# Side-chain replacements in a minibinder against a PemK-like protein

The target was a PemK-like protein.

Target sequence: MAKYFDPLPAPGDIVWCLFPESVGQPGPKPRPALVLAVAREFKAISIAYGTSQKTDRIYPTEFLIGSSDPNFALTGLSVSTKFDMARQVQIPFNSDWVAKAPGAALNSPLPKLGVLPANLVKAAKEAAAKRK

Starting minibinder, 88 residues: DSLFPMSREDIFRFGSEVMFFTLAVALRKGLRFRSRRGRRLQRLFESGISFEDFQELLRNPRTAAEVEDIIREEIPGQEHFKGLARYL

Backbone model:
Amino acid sequence: MAKYFDPLPAPGDIVWCLFPESVGQPGPKPRPALVLAVAREFKAISIAYGTSQKTDRIYPTEFLIGSSDPNFALTGLSVSTKFDMARQVQIPFNSDWVAKAPGAALNSPLPKLGVLPANLVKAAKEAAAKRK
Amino acid sequence: DSLFPMSREDIFRFGSEVMFFTLAVALRKGLRFRSRRGRRLQRLFESGISFEDFQELLRNPRTAAEVEDIIREEIPGQEHFKGLARYL
């Protein structure tokens, strides 16, 4: 039986997610994902795919959180990471789909890495606007 | 709560994907539904229904309500499921 995490995250949170690679199947390893929306009635989240791979190339639907950003520490990321706003899924906020974040303090919200810094919200919205 | 405005259609798409993923994982873990309507839904997933076809079925409010009932009644831990049908 899947365990639902509490509290639910907020839009702009970065979570440690078994981001699906096949429809209906949790991914093989956790990765960072950006929370875009929270549906309390479903105990579920909408998330965008994050990767530390190929961060030297940022396509129009992607935005970068660079490790040199002055607010990088707020993200909980360890390396530069890009998010693909065209690669979104909606998943239940439970132990089937999200995982305890690495290095999380014992009293921290378990799957939360950190937050998108306010100075990058515009970049995220611009990347999302490029979809389609 | 959202970084972007969400239309009624966006909410429907959100809920339908959550329902699909909840059902897919439950069946993949070996859960088998006991009711006649639950077994019909199970067979639909076993036949390999696409998410897009599943989503289209949910546009019928009676179908959406039926699938919600199956999730709440037959999948342990999903009793909180409030339902998508009110957005249709």

All structures and outcomes here were predicted by computation, and none was checked at the bench.

## Helix 1 and the target's strands

For the first design, V18L, predicted binding deteriorated sharply. Val18, on the binder's first helix, had rested against the target's Ala44 and Gln90. Leucine kept Ala44 but traded Gln90 for target Phe42 and Pro92, while the binder's Phe81 came off Phe42. The longer side chain probably crowded its neighbours, and the starting sequence remained the incumbent.

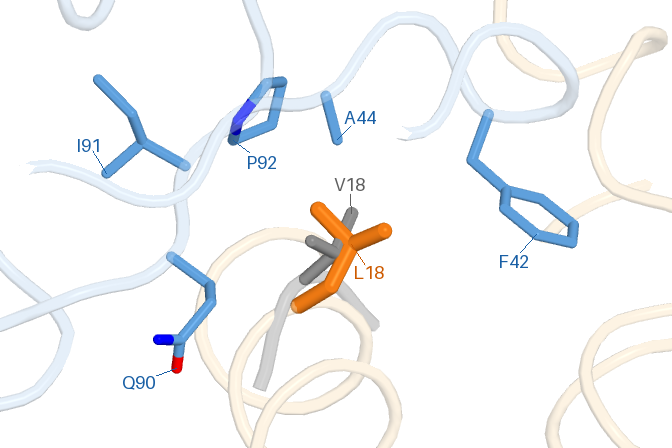
V18L, with the old side chain in gray, the new one in orange, and target Phe42, Ala44, Gln90, Ile91 and Pro92 in blue. These views use one predicted model apiece and draw its polar contacts as dashes; the text follows the consensus of the predictions, so the two can differ.

With G15I in place, the target was predicted to be engaged better than by the incumbent. Gly15 had only grazed the target's Phe42, whereas isoleucine packed against it, and the binder's Val18 now reached target Pro92 too. Covering an aromatic side chain plausibly helped, as might removing a flexible glycine from a helix. G15I was carried forward.

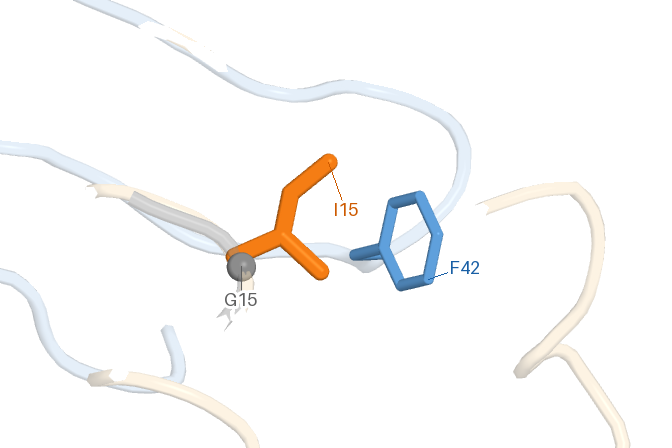
G15I beside the target's Phe42.

Once V18L was added to this new incumbent, computed affinity was again far lower. Leucine once more gave up target Gln90, this time picking up Phe42 and Ile91 while holding Ala44 and Pro92. The same result in both backgrounds suggested a space sized for valine.

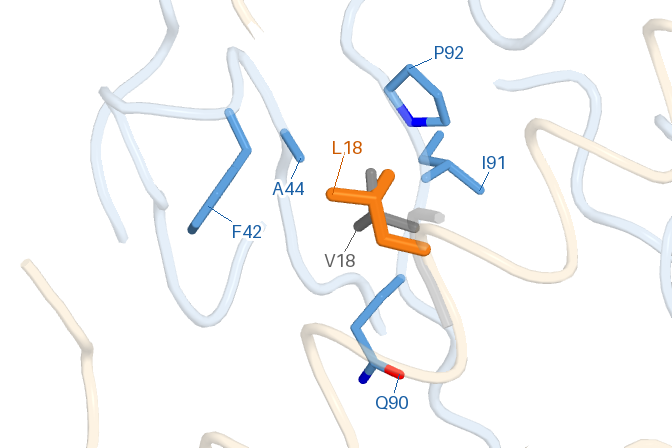
V18L among target Phe42, Ala44, Gln90, Ile91 and Pro92.

I15Y was a loss for predicted binding. Tyrosine retained isoleucine's contact with target Phe42, reached Ala39 and formed a hydrogen bond to Glu41, while the binder's Glu17 exchanged its packing against target Gln90 for a bond to that residue's backbone. The added contacts apparently did not repay the cost of fitting a large ring here.

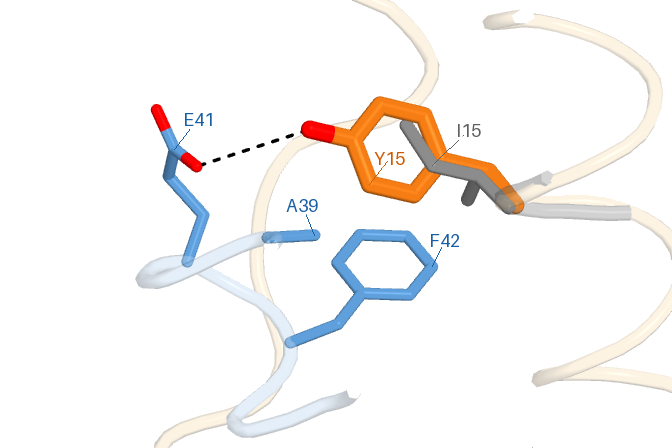
I15Y with the target's Ala39, Glu41 and Phe42.

F14W greatly weakened modelled affinity. The binder's Phe14 had lain across the target's strands, on Ala37, Ala39, Ala44, Ile45, Ser46 and Gln90. Tryptophan gained Val38 but lost Ala44. Small side chains such as alanine and serine leave room for a ring close to the backbone, and this hollow seemed to suit a phenyl ring better than the wider indole.

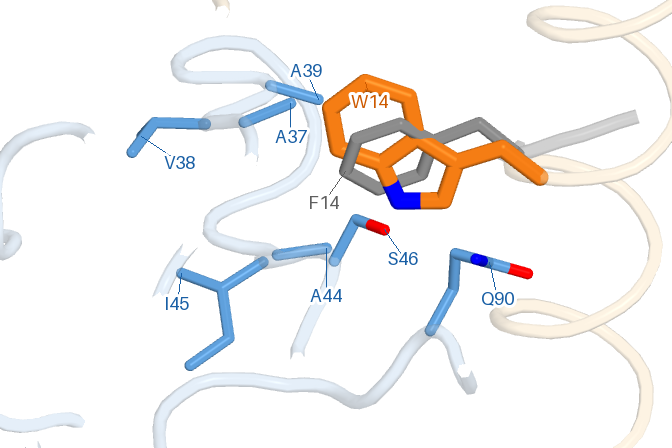
F14W over target Ala37, Val38, Ala39, Ala44, Ile45, Ser46 and Gln90.

## The terminal loops and the surface around target Phe42

The L3D variant looked, in the prediction, like a much worse binder than the incumbent. Leu3 had packed against target Pro11, Gly12 and Leu36, with its backbone hydrogen-bonded to that of Leu36. Aspartate merely brushed Pro11 and Lys125, and the binder's Asp1 and Ser2 lost their holds as well. A charge on this nonpolar patch appeared to loosen the whole tip of the chain.

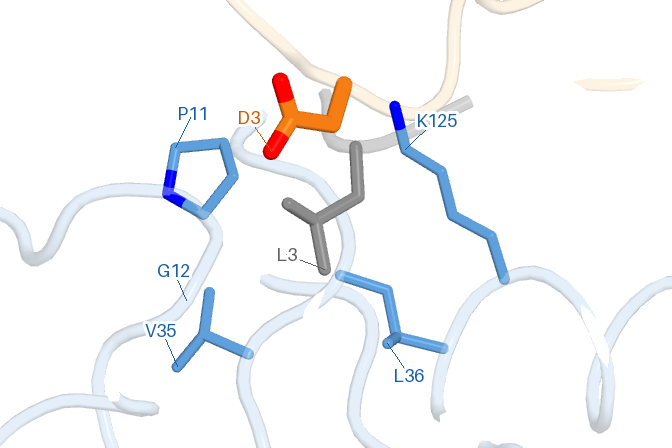
L3D near target Pro11, Gly12, Val35, Leu36 and Lys125.

For the K82I variant, expected binding declined. In the binder's C-terminal loop, neither lysine nor isoleucine did more than skim target Phe42. Elsewhere, the binder's Arg28 lost its hydrogen bond to target Gln25, but the local contacts did not explain the result.

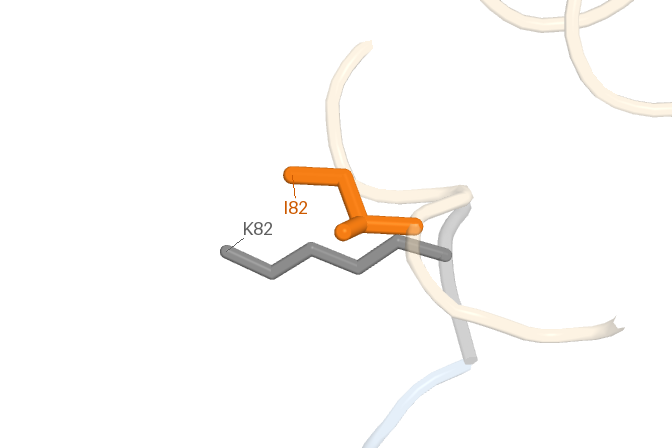
K82I, with no target residue near enough to be drawn.

With F14Y in place, the modelled hold on the target was far poorer than the incumbent's. Tyrosine kept most of phenylalanine's packing and added hydrogen bonds to the target's backbone at Ala37, Ala39 and Ala44 through Ser46. A hydroxyl cannot satisfy all those partners at once, so it may simply have been jammed against the strands. As with tryptophan, there seemed to be no room to spare.

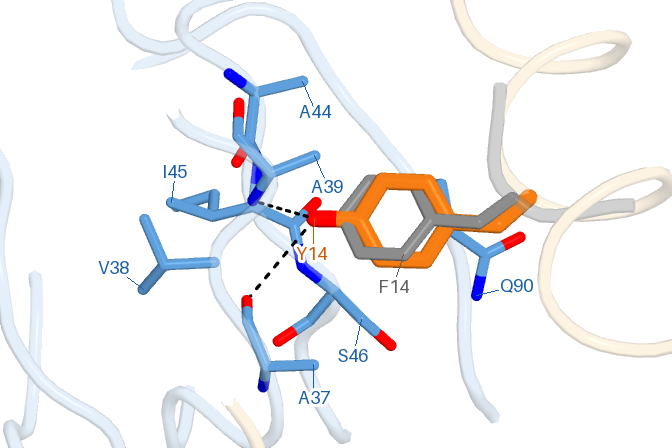
F14Y against target Ala37, Ala39, Ala44, Ile45, Ser46 and Gln90.

Once E68Y was in the sequence, predicted affinity was lower. Glu68, on the binder's fourth helix, had hardly reached target Phe42; tyrosine settled against it, as did the binder's Tyr87. However, binder Val18 left target Pro92, and binder Arg28 lost its bond to target Gln25. Extra bulk around Phe42 may have nudged helix 1 out of position.

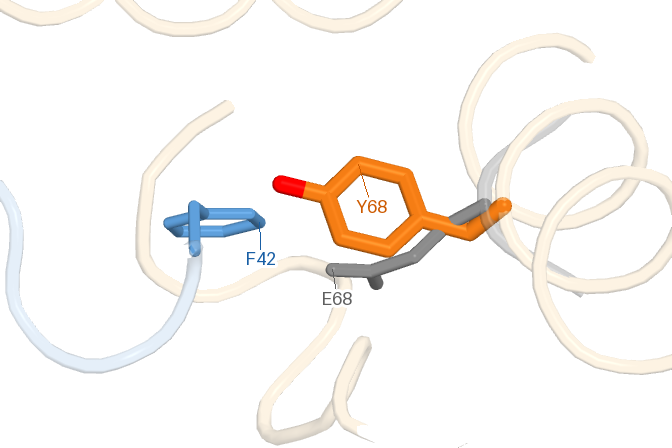
E68Y next to the target's Phe42.

H80S was a heavy loss for computed binding. The binder's His80 had contacted target Tyr4, Phe42 and Lys43 and hydrogen-bonded to the Phe42 backbone. Serine made no lasting contact, presumably being too short to bridge the gap. The binder's Lys82 and Tyr87 closed in on Phe42 without making up the difference.

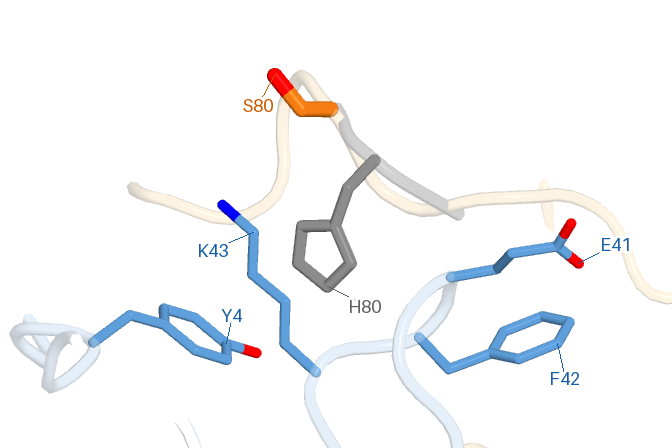
H80S with target Tyr4, Glu41, Phe42 and Lys43.

K82V cut predicted affinity severely. Valine packed against target Phe42, which lysine had only approached, but the binder's His80 lost its packing on target Tyr4 and Phe42 along with its hydrogen bond. Given the H80S result, displacement of that histidine was a likely cause.

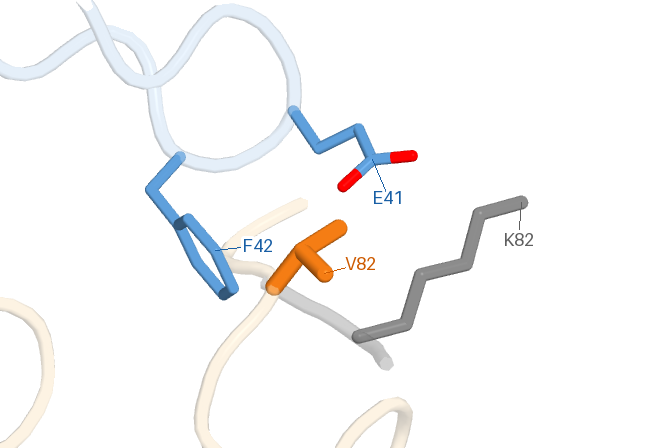
K82V beside target Glu41 and Phe42.

The L3T variant came out as a far weaker predicted binder than the incumbent. Like aspartate, threonine lost leucine's packing and the backbone bond to target Leu36, leaving only glancing contact with Pro11 and Lys125. Because threonine is neutral, charge alone could not account for both results. The site more probably needed leucine's nonpolar reach.

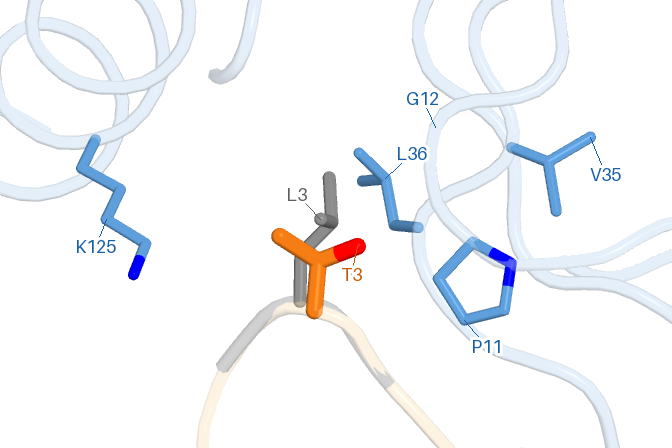
L3T near target Pro11, Gly12, Val35, Leu36 and Lys125.

For the D1E variant, modelled binding worsened. Glutamate kept both aspartate's contact with target Pro11 and its backbone pairing with Val38. The bond from binder Arg28 to target Gln25 disappeared, but nothing at the replaced position accounted for the decline.

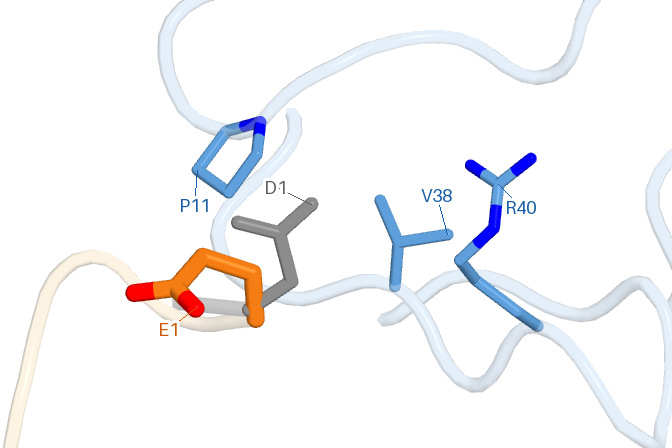
D1E with the target's Pro11, Val38 and Arg40.

## Along helix 1 and out to the rim

With F21N in place, the target was engaged better in the model than by the incumbent. Phe21, on helix 1, had leaned on target Val23, Gly24, Ile91 and Trp97. Asparagine stayed against Trp97 and hydrogen-bonded to the backbones of Gly24 and Gln90, so its amide probably satisfied polar groups that a phenyl ring could only cover. The binder's Phe4 and Phe20 also picked up target Ala124 and Gly24, respectively.

Binder Glu17 bonded to the target's Gln90 backbone and binder Arg28 lost its bond to target Gln25, but both shifts had also occurred in poorer designs, so neither was a reliable guide. F21N joined G15I in the incumbent.

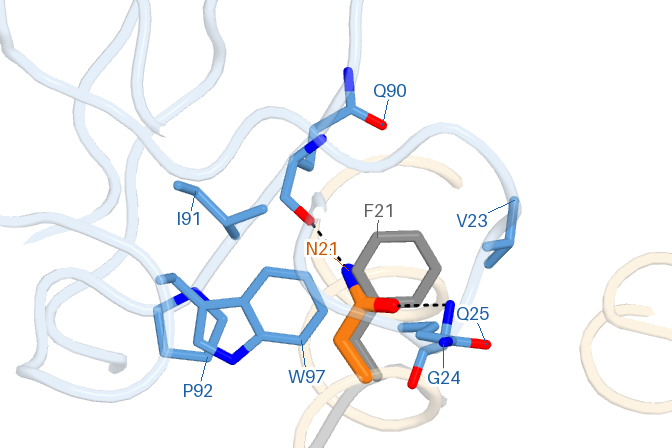
F21N among target Val23, Gly24, Gln90, Ile91 and Trp97.

Once K82H was introduced, expected affinity was about unchanged. Lysine had hovered near target Glu41 and Phe42, and histidine likewise scarcely met Phe42. No other contacts shifted, and the incumbent kept its lysine.

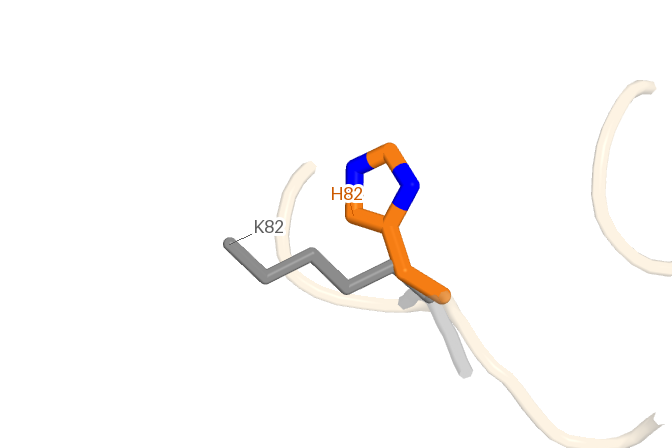
K82H, with no target residue within drawing distance.

I11K was a gain for predicted binding. Neither isoleucine nor lysine at this helix 1 position touched the target consistently. Elsewhere, the binder's Glu17 gained packing against target Val23 and Val89, and its Leu84 against target Phe42, while its Phe4 left target Ala124. Direct contacts offered no explanation, though lysine may have suited the solvent better or subtly reseated the helix. I11K was kept alongside G15I/F21N.

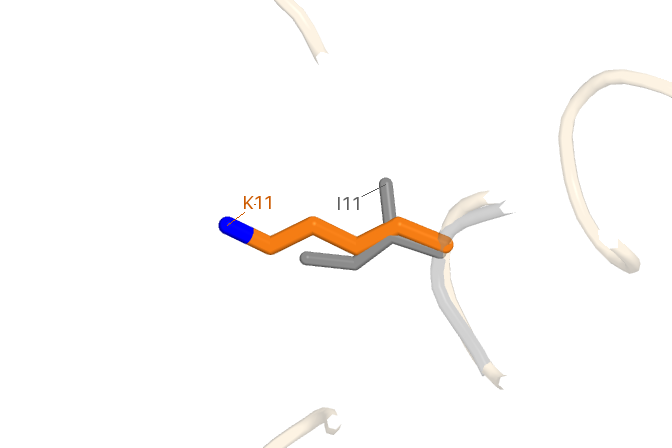
I11K, with no target residue close enough to appear.

K82M left computed affinity essentially as it was. Methionine lay against target Glu41 and Phe42, where lysine had made little contact, but binder Leu84 came off Phe42 and binder Glu17 off target Val23. The changes may have cancelled, and lysine stayed. Both harmful replacements here, isoleucine and valine, branch next to the backbone, which might strain the loop, although they were also tested in an earlier background than histidine and methionine.

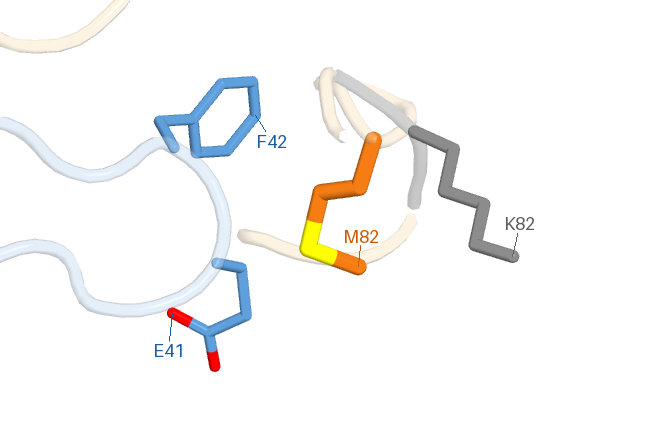
K82M beside target Glu41 and Phe42.

The P76Y variant looked like a poorer binder than the incumbent in the prediction. The binder's Pro76 had rested on target Met1. Tyrosine instead packed against and hydrogen-bonded to target Tyr4, and the binder's Gln78 lost those same interactions. Binder His80 also lost its packing on target Phe42, while a salt bridge formed between binder Arg86 and target Glu41. The tyrosine seemed to take over a neighbour's job, perhaps at the cost of the stiffness proline gave the loop.

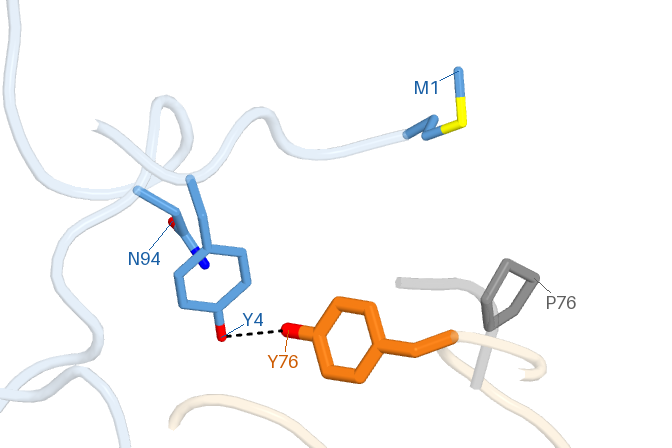
P76Y with the target's Met1, Tyr4 and Asn94.

## The interface as a whole

The best design overall was I11K/G15I/F21N. It was predicted to bind far better than the starting sequence, and its interface was modelled with confidence.

Final sequence: DSLFPMSREDKFRFISEVMFNTLAVALRKGLRFRSRRGRRLQRLFESGISFEDFQELLRNPRTAAEVEDIIREEIPGQEHFKGLARYL

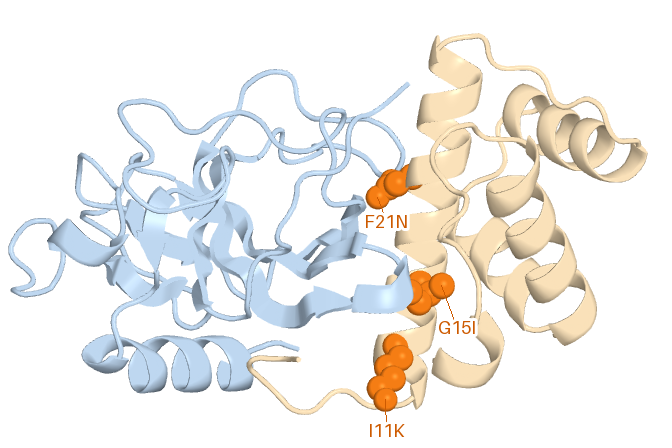
The final complex, with the target in pale blue, the binder in pale orange and the I11K/G15I/F21N side chains as orange spheres.

The predictions favored a closely fitted helix 1: phenylalanine at binder position 14 over the target's alanine-rich strands, valine at 18 against target Ala44 and Gln90, and isoleucine at 15 on target Phe42. Every larger side chain tried at these positions fared worse. At binder position 21 they preferred a small amide able to bond to the target's backbone, and at 11, off the contact surface, lysine over isoleucine.

In the binder's loops, they favored a nonpolar leucine at position 3, on target Pro11 and Leu36, and a histidine at 80 spanning target Tyr4, Phe42 and Lys43. Short polar replacements at either position were very costly. Binder Asp1, Glu68 and Pro76 each outperformed the single alternative tried, and position 82 accepted lysine, histidine or methionine, while isoleucine and valine were disfavored. Other contacts, such as binder Phe4 on target Met85 and the salt bridge from binder Lys29 to target Asp96, were present at the start and the end but never probed.

Above all, the predictions argued against adding bulk merely to gain contacts. Around target Phe42 and Tyr4, a new contact often displaced an existing one, so a replacement was best judged together with what its neighbours lost.